Engineer: The surface this binder covers is a set of strands and adjoining loops on a DUF3870 domain-containing protein from Fusobacteriia. The binder is an 89-residue helical minibinder.

Target: MEKRIVYVSGYGKAHEKSAITKIYGIFALGMTVDAETDEILEVEGSLVLDITKNFLKNLLIGEKITNEKVIIDKINNLYFGASKKAFIVAYKDSLRRYREKIIY

Starting design: SMQEMAEEAIRLYEEVIRLAKRLGDEELIKHARDQIANLKRKIAQGHSAPFLATFSEGMIDNANDYIKDLREEIKKREAENGGKGKKNN

Predicted structure:
């Protein structure tokens, strides 16, 4: 049967320092997922540096998107950027949207 | 659509810039200009339409928060300075 590949995305906000008003960074995460295996196949992120983009891909590609504990543990233990919390929120937002689609 | 969300995000960030200039919030002005340029760059770089829509959604969310905060601060400063002569008895 045909392989079913879906796209899911989510974003999180990171508080940044401001002088008069709060400034927020956006961490947007997009993924293609094999809906039959839950395997993450491709990852897009709103990151400035190529090294950080490649690290994001290495963290997520090959994991099951539904494997929440493993993915959050990887982010907590291996990603030490200022946007860590926004990353976790973006992933959780993506997972929530993914589960909504596969429940039918 | 991605196009509609991107256009809305840019329009709102232009409003952020206008309001931030009234307060002299140079960091927010720079941030807003950088975010517009960043979105345009991502569109030109060929990020997927759903990803661009998601990023634009986050920009719209931020812009609405900025506009709310900026308008409250402008109103606060106007009240404290009192239009002409309200504060000097």

Analyst: Each variant's structure and change in binding come from a computed model of the interface, not from measurement. The parent is always the best design so far.

Engineer: True or false: a variant with D25->P and E57->P is predicted to outperform the start.

Analyst: False, it is predicted to underperform. In the parent, the binder's loop residue D25 touches target I20 and hydrogen-bonds to T21, while E57 in helix 3 rests on target Y11. The variant cannot be placed reliably. Proline may disrupt the helix, but either change could be responsible.

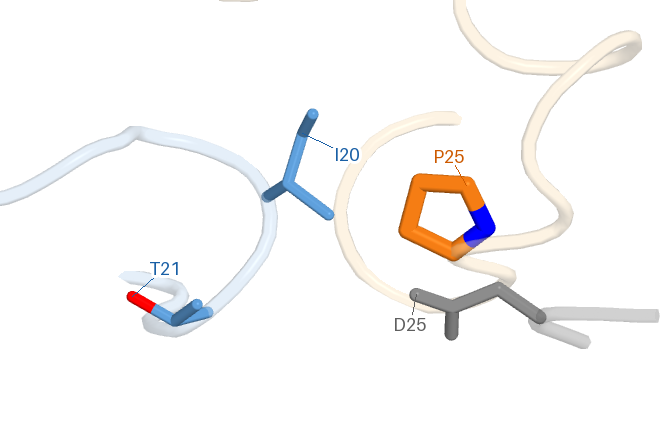
D25->P near target I20 and T21, with the old side chain gray, the new one orange and target residues blue. Each close-up shows one of several predicted models, with close polar atoms joined by dashes; the text counts only contacts that most of the models share.

Engineer: Gain, loss or no change from S48->Y with D69->E?

Analyst: A large predicted gain, and this becomes the parent. Binder loop position 48 trades hydrogen bonds to target E44 for packing against Y7. In helix 3, E69 keeps the contact with target T21 and adds a hydrogen bond to the K22 backbone. Glutamate's extra reach may help, though the two effects are not separated.

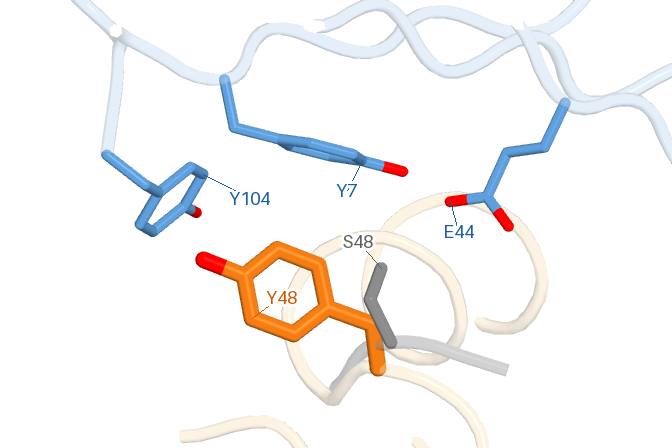
S48->Y with target Y7, E44 and Y104.

Engineer: Does L23->F with Y48->M push the predicted affinity up or down?

Analyst: Far down. Binder position 23 in helix 1 still meets target I20, and position 48 still meets target Y7. Some contacts with the target loop at A19 and T21 shift, but they don't clearly explain so large a drop.

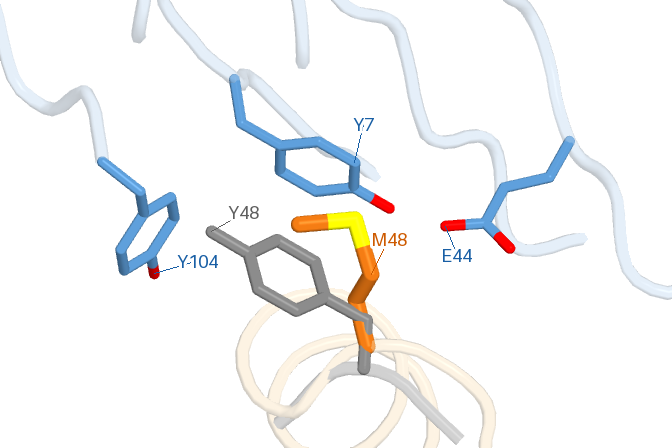
Y48->M with target Y7, E44 and Y104.

Engineer: Could F55->S with D65->E cost the binder some of its grip?

Analyst: Yes, the modelled grip loosens greatly. On the parent's helix 3, F55 covers target I26, A28 and S46, and D65 forms a salt bridge with target K13. The variant has no trustworthy bound arrangement. Losing the large nonpolar ring is a plausible cause, though the longer acid may contribute.

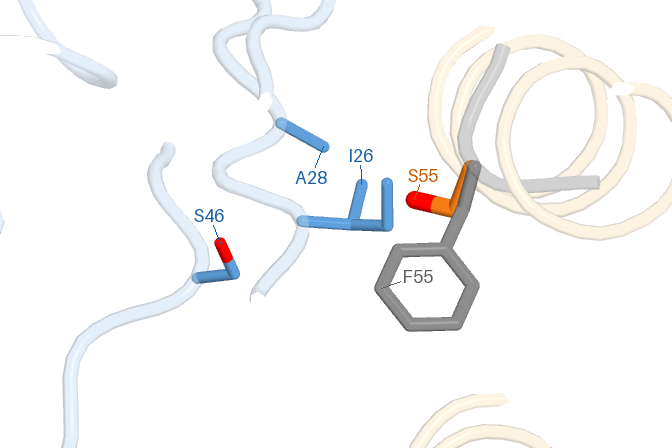
F55->S with target I26, A28 and S46.

Engineer: Is binding preserved, improved or reduced following E57->D and G58->L?

Analyst: Sharply reduced, by prediction. The parent's E57 lies against target Y11 and pairs with R97, while its helix neighbour G58 just grazes target Y11 and I26. The variant's placement is uncertain. Aspartate may fall short of the arginine, and leucine may crowd the strands.

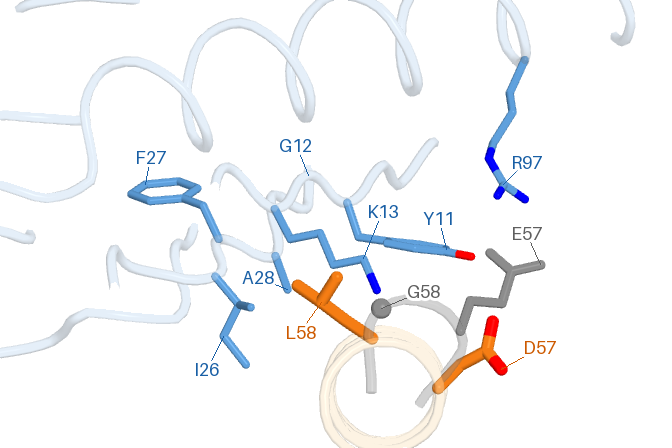
G58->L and E57->D among target residues including Y11, I26 and R97.

Engineer: Is this binder improved by Y66->Q?

Analyst: It appears so in the prediction, and the change is kept. The helix 3 tyrosine leans on target I23 and bonds to the Y24 backbone, whereas glutamine hydrogen-bonds to target T21 and the K22 backbone. Binder H31 also gains bonds to target E16 and the Y24 backbone. A slimmer polar side chain seems to suit this edge of the site.

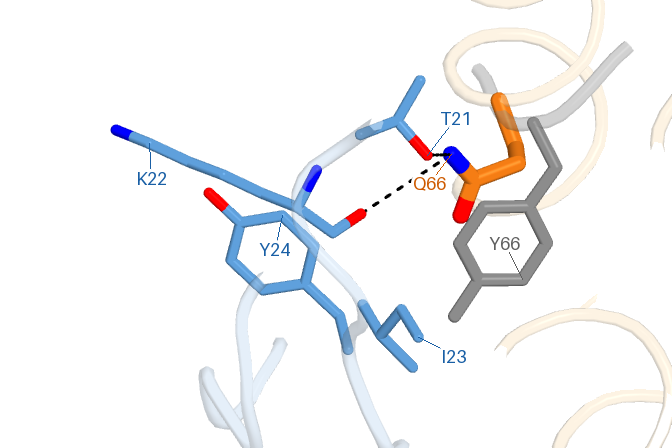
Y66->Q with target T21, K22, I23 and Y24.

Engineer: True or false: G58->L alone is expected to beat the new parent.

Analyst: False, it is expected to fall far behind. Leucine presses on target Y11 and I26, which glycine hardly reaches, while binder Y48 and P50 lose target Y7. The added bulk probably keeps helix 3 from lying close to the strands.

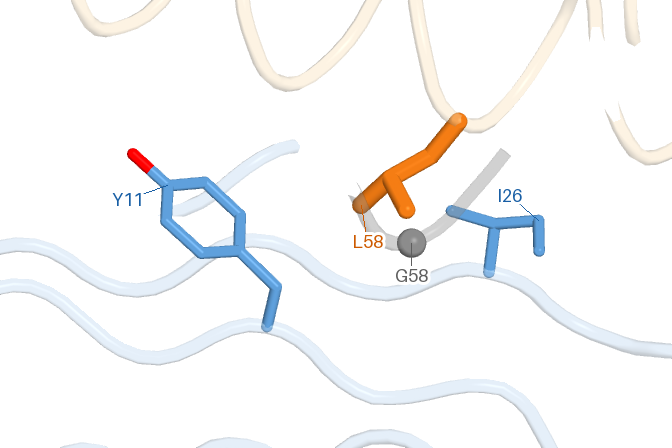
G58->L with target Y11 and I26.

Engineer: Gain, loss or no change from H31->L with T54->L?

Analyst: A large computed loss. In helix 2, L31 keeps the contact with target I23 but loses histidine's bonds to E16 and the Y24 backbone. In helix 3, L54 still covers target S9, G10 and Y11, without threonine's bond to S9. Packing apparently cannot replace those bonds, although neither change can be singled out.

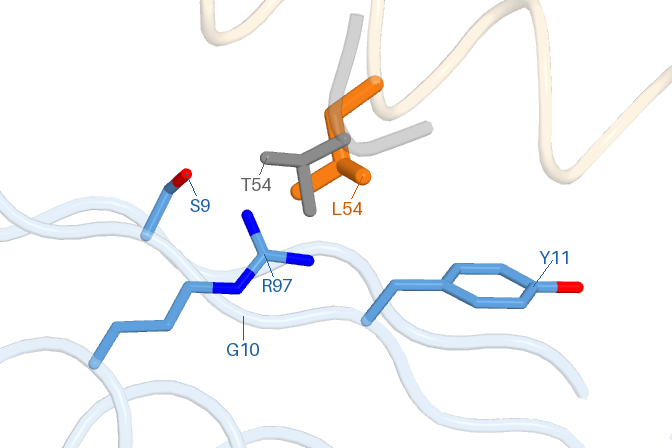
T54->L with target S9, G10, Y11 and R97.

Engineer: I'd welcome your opinion on whether N62->M with E69->A moves the expected affinity up or down.

Analyst: Down, by a lot. In helix 3, N62 touches target K13, and methionine adds Y24 and I26. Binder E69 only brushes target T21 and K22 in this parent, and alanine has no steady contact. Those local differences explain little, though binder D25, L28 and H31 each lose a contact too.

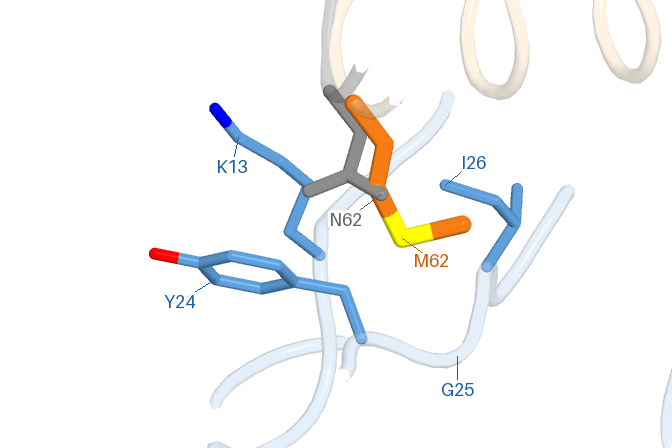
N62->M with target K13, Y24, G25 and I26.

Engineer: Could F51->H weaken the binder's hold?

Analyst: Yes, the predicted hold is much weaker. F51, early in helix 3, spreads over target A28, L29, E44, G45 and S46. Histidine occupies much the same patch and even hydrogen-bonds to target Y7. Its smaller, more polar ring is probably costlier to bury there.

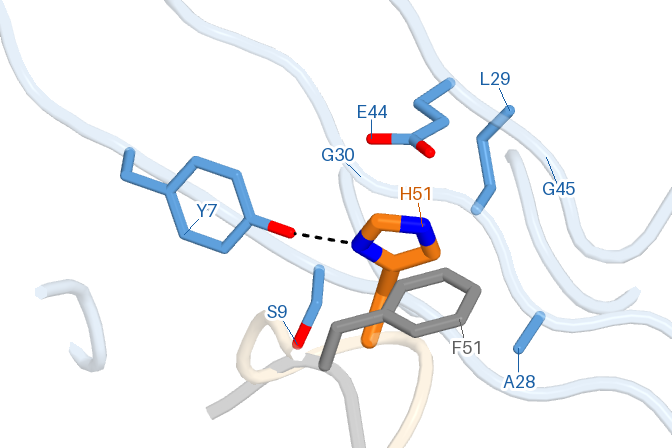
F51->H among target residues including Y7, A28, L29, E44 and G45.

Engineer: Following F51->V and G58->I, is binding preserved, improved or reduced?

Analyst: Greatly reduced in the model. Valine leaves the phenylalanine's patch and only skims target S9 and Y11, while isoleucine pushes against target Y11 and I26. Shrinking an anchor while filling a tight spot may unseat the helix.

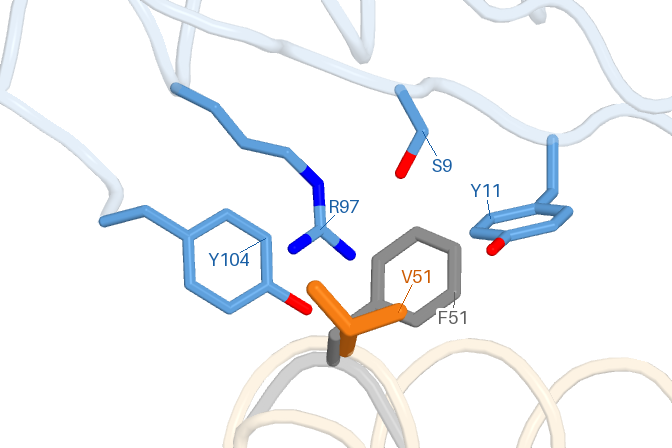
F51->V with target S9, Y11, R97 and Y104, the old binder laid onto the new pose.

Engineer: Does H31->M improve the binder?

Analyst: It appears not; predicted binding worsens. Methionine retains packing with target I23 but gives up the hydrogen bonds to E16 and the Y24 backbone. This single change suggests that histidine's polar ring offers more than bulk.

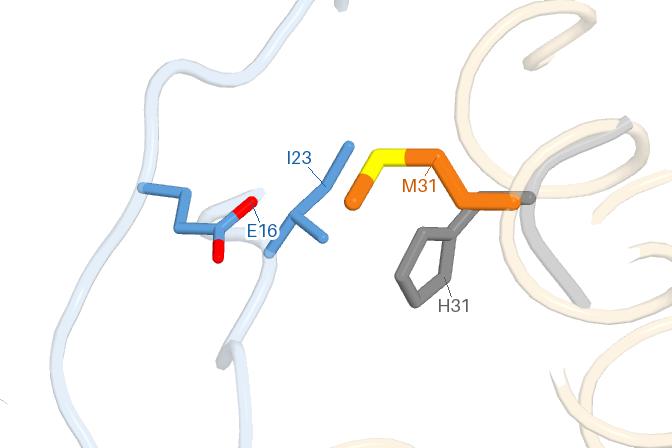
H31->M with target E16 and I23, the old binder laid onto the new pose.

Engineer: True or false: G58->I by itself would outperform the parent in predicted binding.

Analyst: False, it would underperform by a wide margin. Isoleucine contacts target Y11 and I26 more fully than glycine, yet binder H31 loses its bonds to target E16 and Y24. As with leucine, local packing seems to come at the expense of the overall fit.

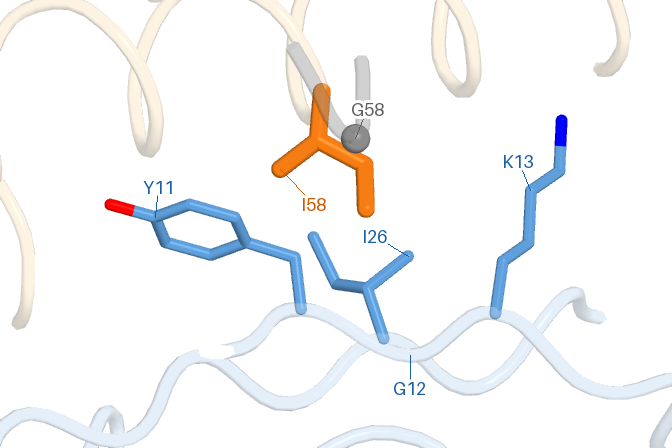
G58->I with target Y11, G12, K13 and I26.

Engineer: Gain, loss or no change from Y48->S with P50->V?

Analyst: A predicted gain, and both carry forward. The restored serine hydrogen-bonds to target Y7 and E44 in place of tyrosine's packing on Y7. At the start of helix 3, valine meets target Y7 and Y104 just as proline does, and binder H47 gains a bond to target E44. The credit can't be divided, but tyrosine at 48 is evidently dispensable.

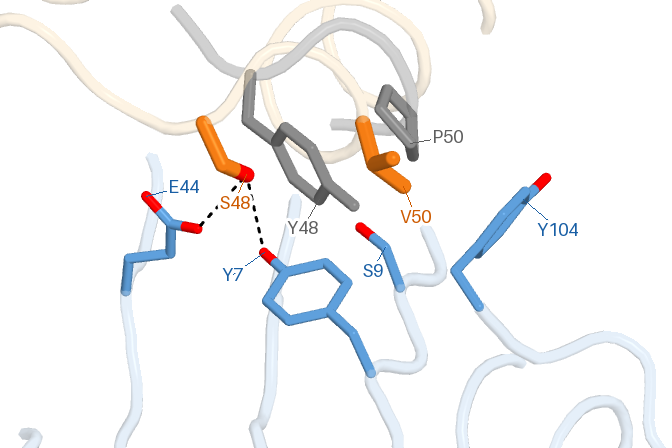
P50->V and Y48->S with target Y7, S9, E44 and Y104.

Engineer: Do Y13->F, D65->N and E69->R together send the modelled affinity up or down?

Analyst: Steeply down. The parent's Y13, in helix 1, scarcely reaches target I26. Its D65 pairs with target K13, and its E69 engages target T21 and the K22 backbone. No dependable complex emerges for the variant. Removing two negative charges and adding a positive one near target lysines may be the trouble.

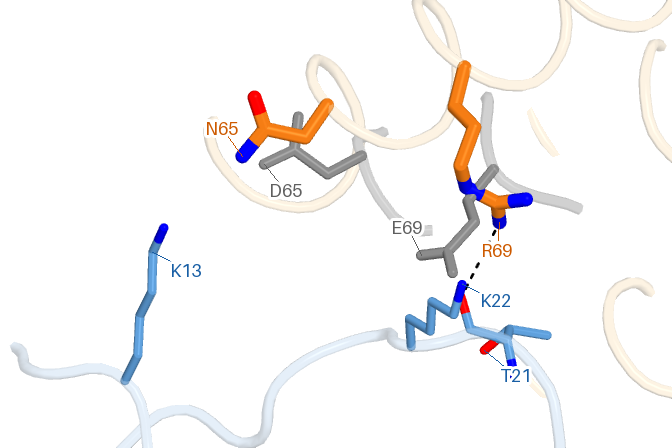
E69->R and D65->N with target K13, T21 and K22.

Engineer: Could N38->L, K42->L and H47->F cost the binder some grip?

Analyst: No, the predicted grip tightens, making this the parent. In helix 2, position 38 gives up a bond to the target's S46 backbone and keeps only slight contact. Position 42 loses its bond to the target's L47 backbone but now lies against V48 as well as S46. In the binder's loop, F47 drops histidine's bond to target E44 and rests on E44 and K53. Binder R41 and Q45 also reach target V48. Together, the added packing seems to outweigh the lost bonds.

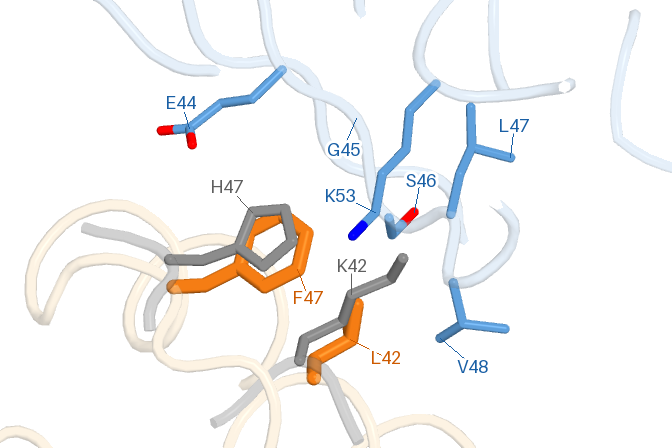
K42->L and H47->F among target residues including E44, S46, V48 and K53.

Engineer: Is binding preserved, improved or reduced after T54->Q and N62->E?

Analyst: Predicted binding is heavily reduced. Binder Q54 stays on target S9 and G10 but loses the S9 hydrogen bond and the Y11 contact. Binder E62 keeps target K13 and I26 and adds Y24. Threonine's short reach may matter, though this pair doesn't isolate it.

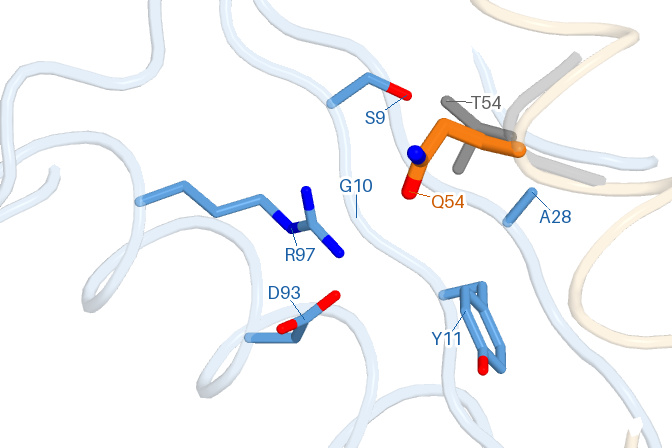
T54->Q among target residues including S9, G10 and Y11.

Engineer: Is the binder improved by F51->V with T54->Y?

Analyst: It appears not; computed binding is far worse. Of phenylalanine's broad patch, valine retains only target A28 and E44. Tyrosine gains a hydrogen bond to target R97 but loses the one to S9, along with the G10 contact. The new bond seemingly cannot make up for these losses.

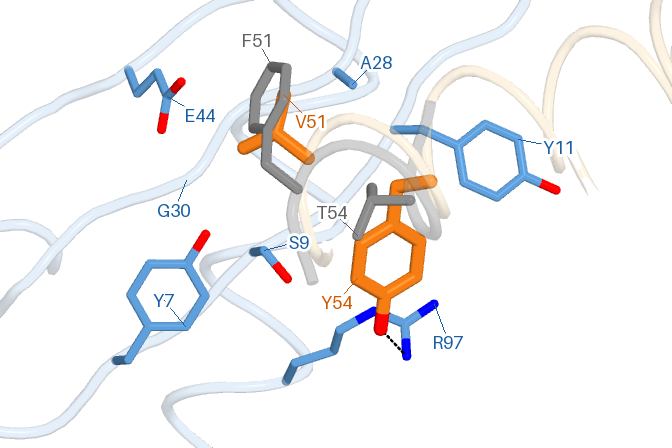
F51->V and T54->Y among target residues including S9, A28, E44 and R97.

Engineer: True or false: L28->M with G58->S is predicted to outdo the parent.

Analyst: False, it is predicted to do worse. In helix 2, either residue at 28 touches target I23. Serine adds packing against target Y11 and I26, while binder F51 loses target G30. Even a small side chain at 58 may intrude, though methionine could share the blame.

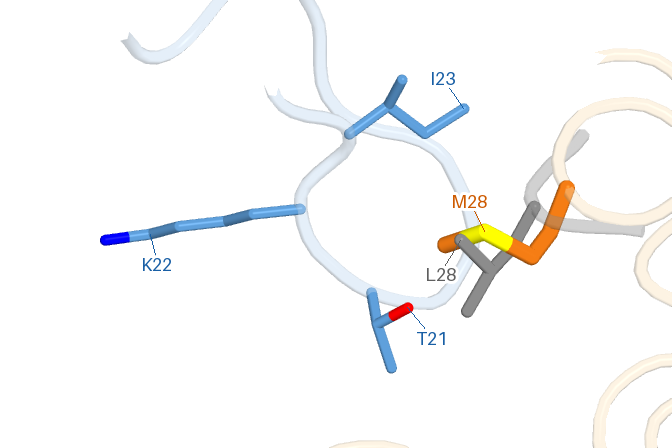
L28->M with target T21, K22 and I23.

Engineer: Which design ranks highest overall?

Analyst: The one carrying N38->L, K42->L, H47->F, P50->V, Y66->Q and D69->E, with position 48 back to serine. It is predicted to bind far better than the start, with a confidently modelled interface.

Final design: SMQEMAEEAIRLYEEVIRLAKRLGDEELIKHARDQIALLKRLIAQGFSAVFLATFSEGMIDNANDQIKELREEIKKREAENGGKGKKNN

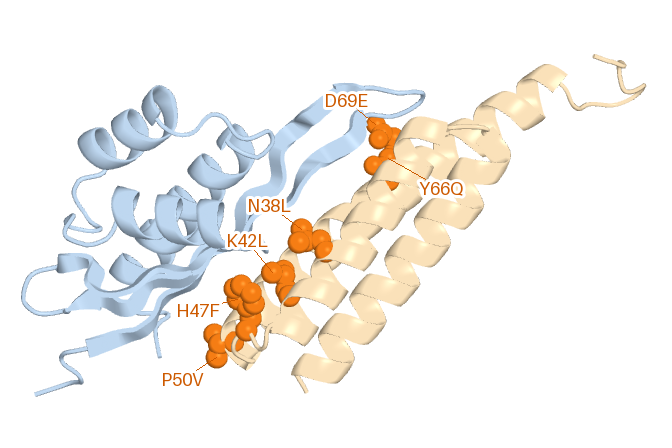
The final complex, target pale blue and binder pale orange, with side chains that differ from the start as orange spheres.

Engineer: What does this target want from a binder?

Analyst: The predictions favor helix 3 lying close along the strands, with a large nonpolar ring at binder position 51 and glycine at 58, opposite target Y11 and I26. They also favor the hydrogen-bonding binder residues H31 and Q66 beside target T21 to Y24. Single changes support each of these.

Grouped changes suggest keeping the binder's small hydroxyl-bearing T54 on target S9, its aromatic F55 over target I26 and A28, and its acids at 65 and 69 near target K13 and K22. They also favor nonpolar binder residues at 42 and 47, along target E44 to V48, and valine at 50, by target Y7.

The predictions argue against bulk at binder position 58, a smaller or polar residue at 51 and a nonpolar one at 31, and less firmly against larger residues at 54 or proline in the middle of helix 3.